Mutating an antibody Fv against an Asgard PRC-barrel protein

The target is a PRC-barrel domain-containing protein from the Asgard group.

Target sequence: MSKVTPDMLKNKEVFDSTGVKVGKIHDVVREQYKRISADFLEVQLIKRVNLGPKIIVKVRTRDAELMEDGSVKVKFTKDELKTMLKEQELQKHPPTI

Starting heavy (HC) and light (LC) chains, each numbered sequentially: VH: EVKLLESGPGLVQPSQTLSLTCTVSGFSLTSYVVSWVRQPPGKGLEWIAAISGGGSTEYNSALKSRLSINRDTSKSQVFLKMNSLQTEDTAIYFCTRLSDSNSLDYWGPGTMVTVSS VL: DIQMTQSPPSLSASLGDKVTITCQASQDSLDLAAWYQQKPGKAPRQLIRYGEILELGTPSRFSGSGSGRDFSFSISNVASEDIASYYCLQVYDPFTFGAGTKLEIK

Every structure and binding effect here is a computer prediction, not a measurement.

The first trial puts LC L32R into the binder, and it is predicted to weaken binding severely. LC L32 rests against target I55, whereas the arginine variant cannot be placed reliably on the target at all. A long, charged side chain is probably a poor match for this hydrophobic contact, especially with target K82 nearby. The starting design remains the current lead.

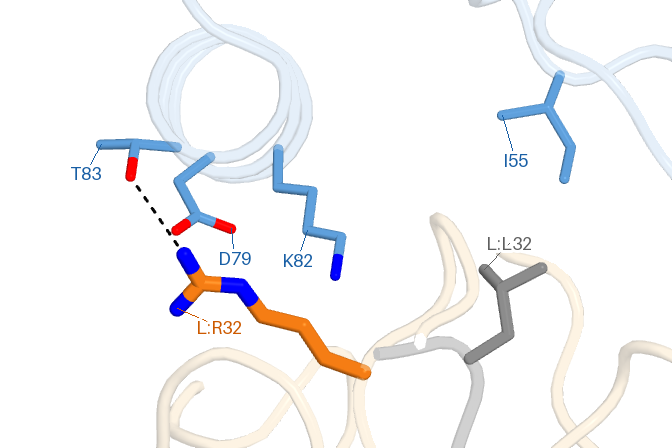
LC L32R near target I55, D79, K82 and T83, with the old side chain gray, the new one orange and target residues blue. Throughout, dashed lines are the polar contacts of just the one model drawn; the discussion ignores those that don't recur across predictions.

When LC Y50K/Y92R is applied, binding is expected to weaken sharply. LC Y50 lies against target L85 and E89, and LC Y92 against target K47 and R48. Again no dependable bound structure emerges. Trading two aromatic rings for positive charges, facing a surface rich in lysine and arginine, plausibly costs packing and adds repulsion, though I can't divide the blame between the mutations.

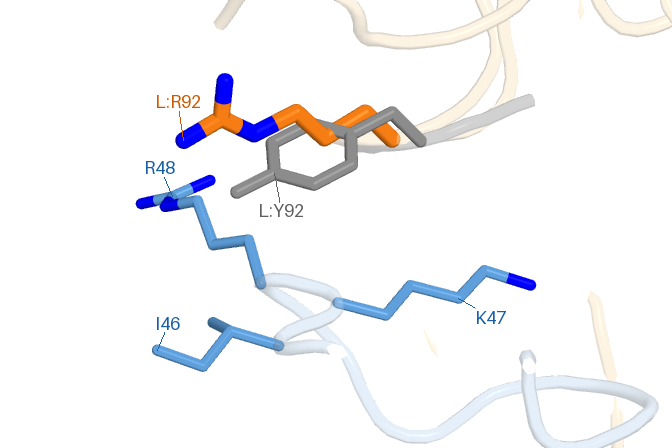
LC Y92R, overlaid on the earlier design's pose, with target I46, K47 and R48.

If LC L32I is introduced, binding is expected to stay about the same. Isoleucine meets target I55 just as leucine does, and a few hydrogen bonds rearrange elsewhere. The position seems content with either hydrophobic shape, and the current lead keeps its leucine.

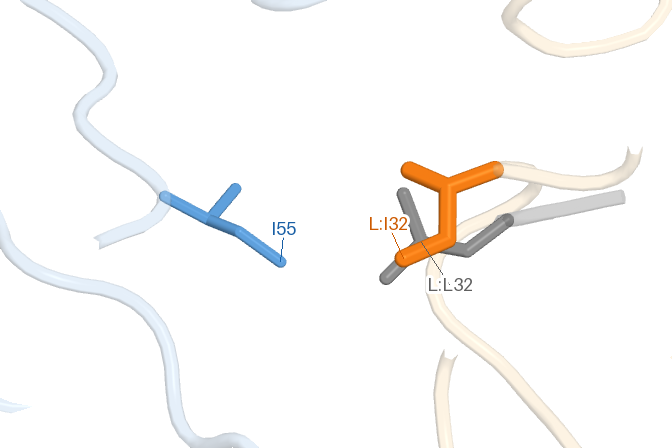
LC L32I beside target I55.

Under LC D93G/P94L, predicted affinity goes up. The glycine gives up the aspartate's salt bridge to target R48, while the leucine settles against target V49, which the proline only grazed. LC Y92 gains a backbone-to-backbone hydrogen bond with target R48, and HC N102 bonds to the backbone of target P53, although LC E52 loses its salt bridge to target K86.

My reading is that replacing the proline and adding a glycine lets this CDR-L3 loop lie closer along the target's main chain, which may be worth more than exposed salt bridges. The pair is carried forward as the current lead.

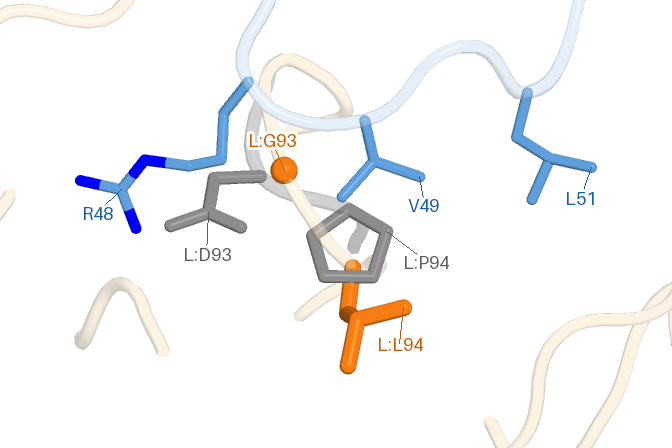
LC D93G/P94L with target R48, V49 and L51.

Next is LC V91T, which is predicted to bind more tightly than the current lead. Valine and threonine both barely reach target K47, so direct contact doesn't explain it. Elsewhere, LC Y92 now touches target I46 and the salt bridge from LC E52 to target K86 returns. Exchanging a methyl for a hydroxyl may subtly adjust how the loop sits. LC V91T joins the current lead.

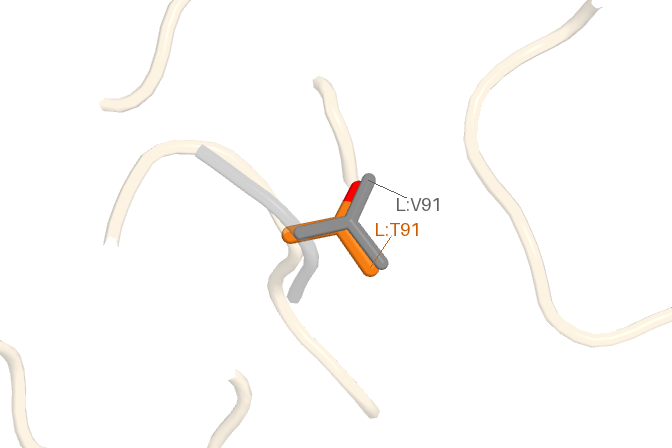
LC V91T, with no target residue close enough to be drawn.

The LC L30F/Y92E/G93P variant loses affinity in the prediction. The phenylalanine keeps the leucine's contacts with target L45 and K82 and adds V22 and K78, and the proline leans on target R48 and V49. However, the glutamate lacks the backbone-to-backbone bond that LC Y92 makes with target R48, reaching that backbone through a different hydrogen bond. LC D31 also loses its salt bridge to target K86, and LC D28 ends up near the like charge of target D79. The extra packing apparently does not cover these costs.

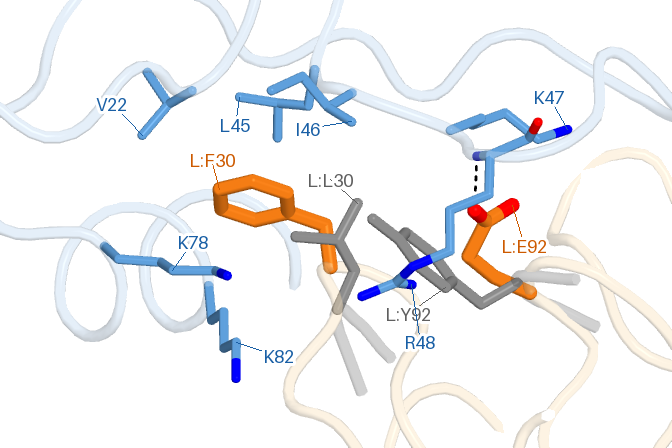
LC L30F and LC Y92E with target V22, L45, I46, K47, R48, K78 and K82.

HC S52D in the binder leaves predicted binding essentially as it is. The serine only brushes target L51, and the aspartate has no lasting contact. LC Y92 trades its touch on target I46 for a backbone bond with target V49. This CDR-H2 position seems too peripheral to matter much, and the mutation is not kept.

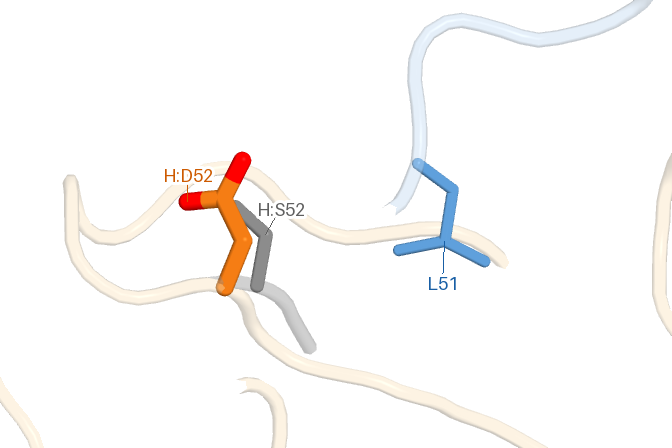
HC S52D near target L51.

With HC G53S/N102G and LC Y92W applied together, modelled binding weakens. HC position 53 stays clear of the target either way. The tryptophan preserves much of the tyrosine's role, including the backbone bond with target R48, and adds a hydrogen bond to the backbone of target I46. The obvious loss is HC N102, whose hydrogen bonds to target K47 and the P53 backbone vanish with glycine. That makes it the likeliest cause, although it is not tested alone.

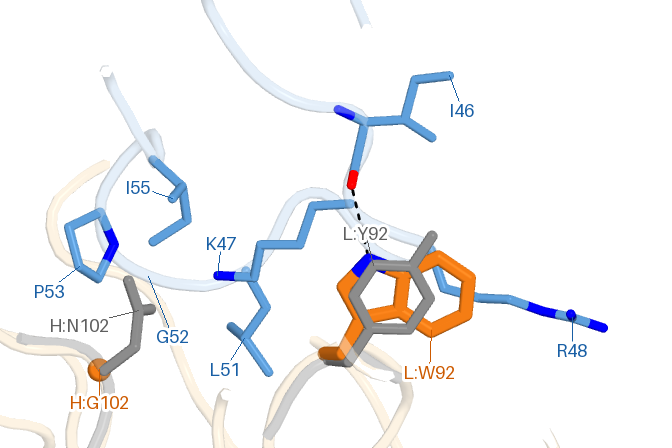
LC Y92W and HC N102G with target I46, K47, R48, L51, G52, P53 and I55.

If HC L98K and LC T91F are introduced, binding is expected to fall steeply. HC L98 sits at the edge of target L51, G52 and P53, and LC T91 just reaches target K47. The variant gives no trustworthy pose, so there are no new contacts to read. A charge beside that nonpolar loop could be disruptive, as could a large ring replacing a small side chain. Residues with little direct contact may still have little room to change.

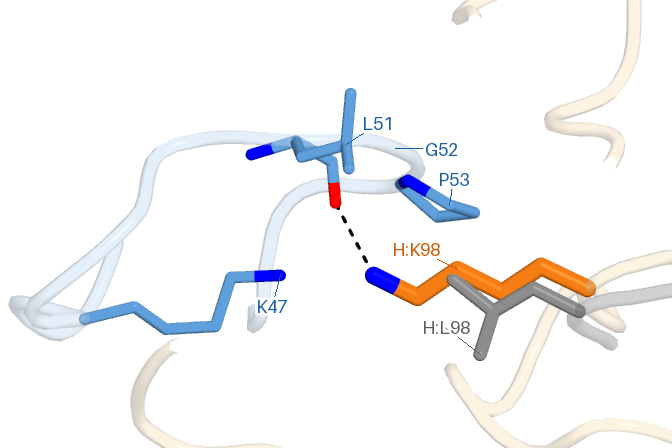
HC L98K with target K47, L51, G52 and P53.

Under LC L56Y/G93M/L94E, modelled affinity goes down. The tyrosine makes new contact with T96 and I97 at the target's tail, and the methionine lies against target R48. But the glutamate largely abandons target V49, which LC L94 covers, and LC Q27 loses a hydrogen bond to target R48. I suspect that a contact at the chain's end is poor compensation for disturbing CDR-L3.

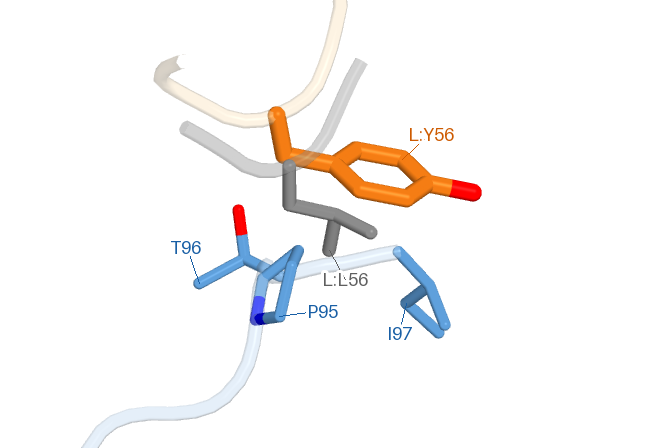
LC L56Y with target P95, T96 and I97.

Then comes HC N102D with LC I53M, predicted to be far looser than the current lead. The methionine touches the same target residues as the isoleucine: K86, E89 and L90. The aspartate forms a salt bridge with target K47, but loses the hydrogen bond to the P53 backbone. Asparagine's amide can donate a hydrogen bond to a backbone carbonyl, which a carboxylate cannot. HC V33 also slips off target L51. These losses may contribute, though they don't clearly account for so large a drop.

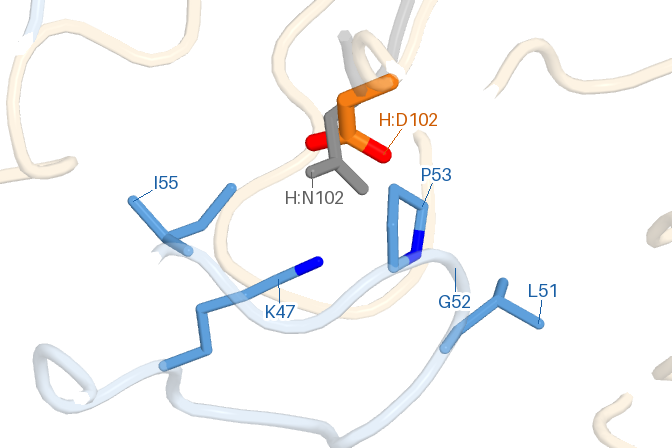
HC N102D with target K47, L51, G52, P53 and I55.

The LC L94W variant is predicted to lose affinity. Tryptophan sits against target V49 as leucine does, and the other contacts are unchanged, so they offer no explanation. Perhaps the bulky, rigid ring fits the space less comfortably. As a single mutation, it does indicate that leucine is preferred to tryptophan here.

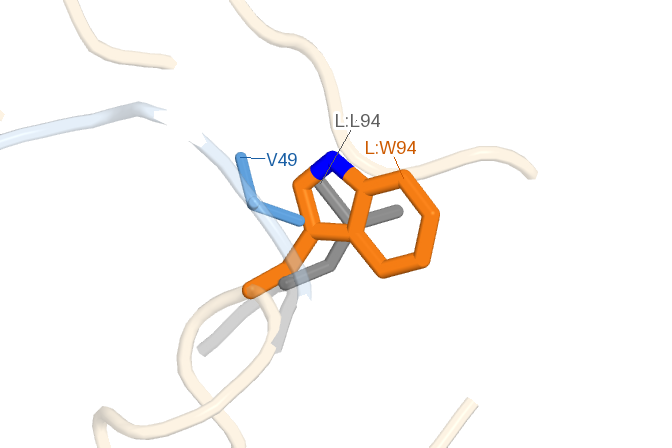
LC L94W beside target V49.

LC L32I, now in the current lead's background, leaves computed binding about where it is. The contact with target I55 persists and nothing else shifts. This agrees with the earlier trial, and leucine stays.

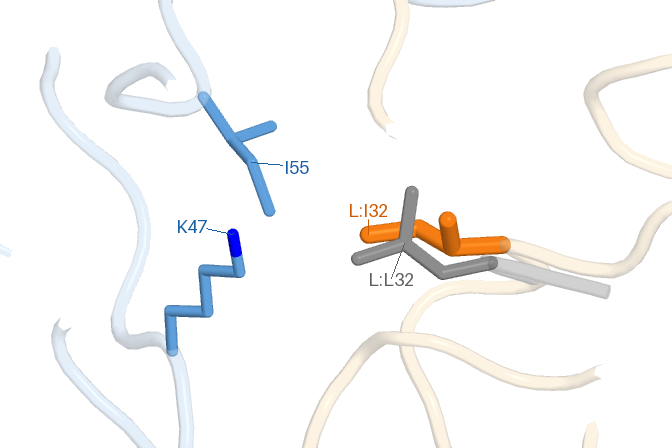
LC L32I with target K47 and I55.

When HC S101P and LC E52Y/G93E are applied, binding is predicted to weaken greatly. The proline exchanges the serine's hydrogen bond to target E89 for packing against target P53 and I55. Its neighbor HC N102 loses its bonds to target K47 and P53, and HC D100 comes close to the like charge of target E89. The tyrosine still touches target K86 but cannot form a salt bridge. The glutamate at LC position 93 does pair with target R48, yet that seems little help against a disrupted CDR-H3.

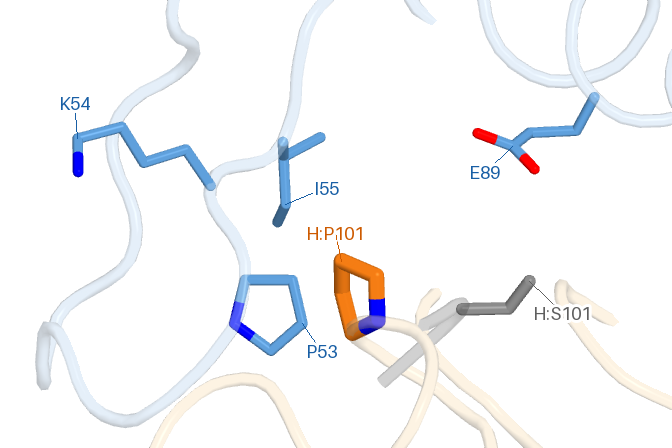
HC S101P with target P53, K54, I55 and E89.

If LC G93T is introduced alone, predicted binding gets weaker. Like glycine, threonine hardly contacts target R48 and V49. The changes are elsewhere: LC Y92 loses its backbone bond with target R48 and its contact with target I46, and HC A50 leaves target L51. This is the cleanest evidence for glycine here. It probably permits a loop shape that a branched side chain hinders.

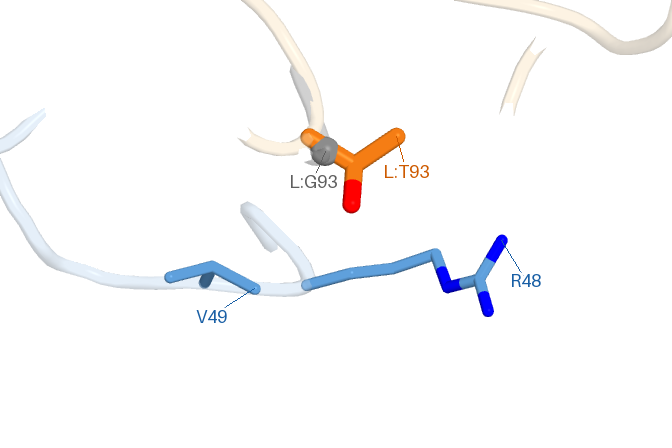
LC G93T with target R48 and V49.

Under HC S99N and LC Y92L/F95L, expected affinity drops. HC position 99 only skims target P53 before and after. The leucine at LC position 92 retains contact with target K47 but loses I46 and R48, backbone bond included. The one at LC position 95 barely reaches target L51, which the phenylalanine covers. HC N102 also loses its bond to the target P53 backbone. Both leucines seem unable to do the work of the rings they replace.

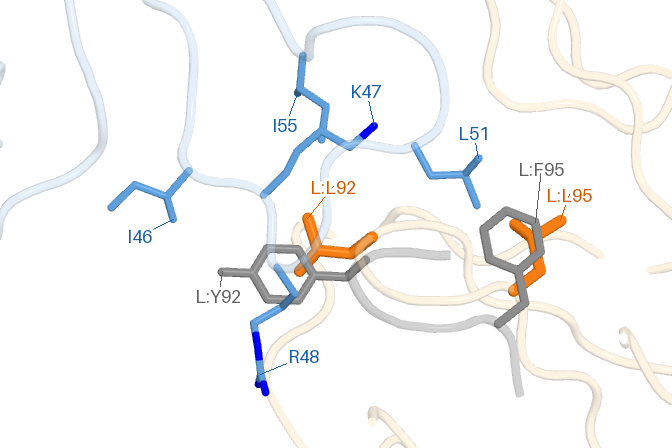
LC Y92L/F95L with target I46, K47, R48, L51 and I55.

Next, HC D100E with LC A33V/Y92D is computed to be tighter than the current lead. HC position 100 still only grazes target P53, and LC position 33 has no steady contact either way. The visible change is at LC D92, which gives up the tyrosine's packing on target I46 and K47 but forms a salt bridge with target R48 and pairs its backbone with both R48 and V49. LC I2 and the LC D28 backbone also engage target R48, and the LC S29 backbone bonds to target K82. Meanwhile LC D28 loses its salt bridge to target K78, and LC L30 leaves target K82.

A short acid seems able to hold the arginine while keeping the main chains together, which the earlier glutamate variant did not manage. The other mutations could be helping indirectly, so the aspartate can't take sole credit. The whole set is carried forward.

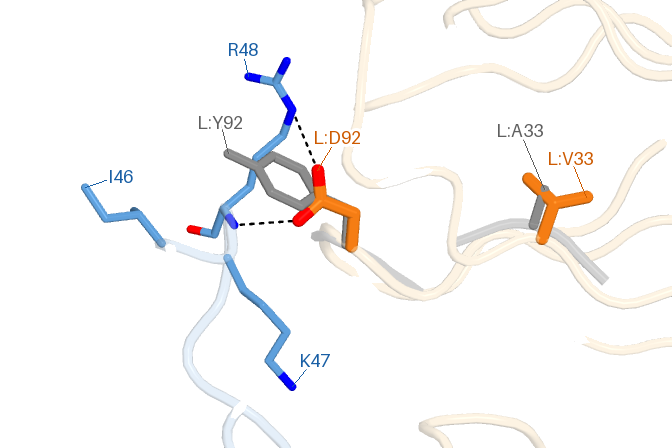
LC Y92D/A33V with target I46, K47 and R48.

That makes HC D100E with LC A33V/V91T/Y92D/D93G/P94L the best design overall. It has a confidently modelled interface and is predicted to bind far better than the start.

Final sequences: VH: EVKLLESGPGLVQPSQTLSLTCTVSGFSLTSYVVSWVRQPPGKGLEWIAAISGGGSTEYNSALKSRLSINRDTSKSQVFLKMNSLQTEDTAIYFCTRLSESNSLDYWGPGTMVTVSS VL: DIQMTQSPPSLSASLGDKVTITCQASQDSLDLVAWYQQKPGKAPRQLIRYGEILELGTPSRFSGSGSGRDFSFSISNVASEDIASYYCLQTDGLFTFGAGTKLEIK

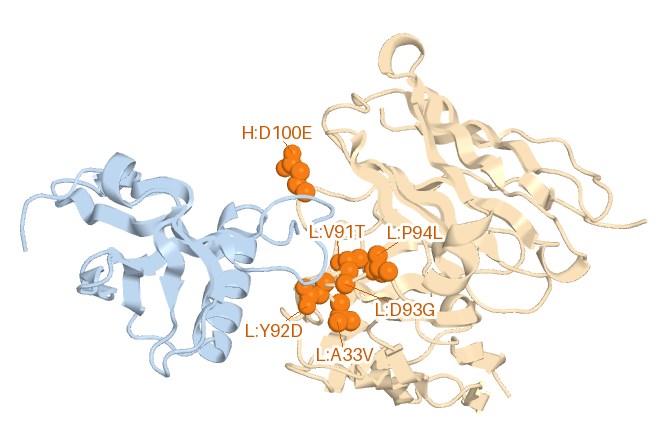
The whole final complex, with the target pale blue, the binder pale orange and side chains that differ from the start as orange spheres.

Taken together, the predictions favor a binder that follows the target's loop from K47 to P53 closely. In CDR-L3, that means threonine at LC 91, aspartate at LC 92 to meet target R48 with both charge and backbone bonds, glycine at LC 93, leucine at LC 94 against target V49, and phenylalanine at LC 95 against target L51. HC V33, A50 and E58 also cover target L51, while the amide of HC N102 links target K47 and P53. Several of these preferences come from combined mutations and are correspondingly less certain.

Beyond that loop, the models favor leucine or isoleucine at LC 32 for target I55. Along the target's helix, they retain the acids LC D28, D31 and E52 facing K82 and K86, LC R49 and HC S101 bonding to E89, and LC Y50 and I53 packing across L85 to L90. They argue against new positive charges near the target's basic or hydrophobic patches, extra bulk at LC 91, 93 or 94, and gaining a salt bridge at the expense of a hydrogen bond to the target's backbone.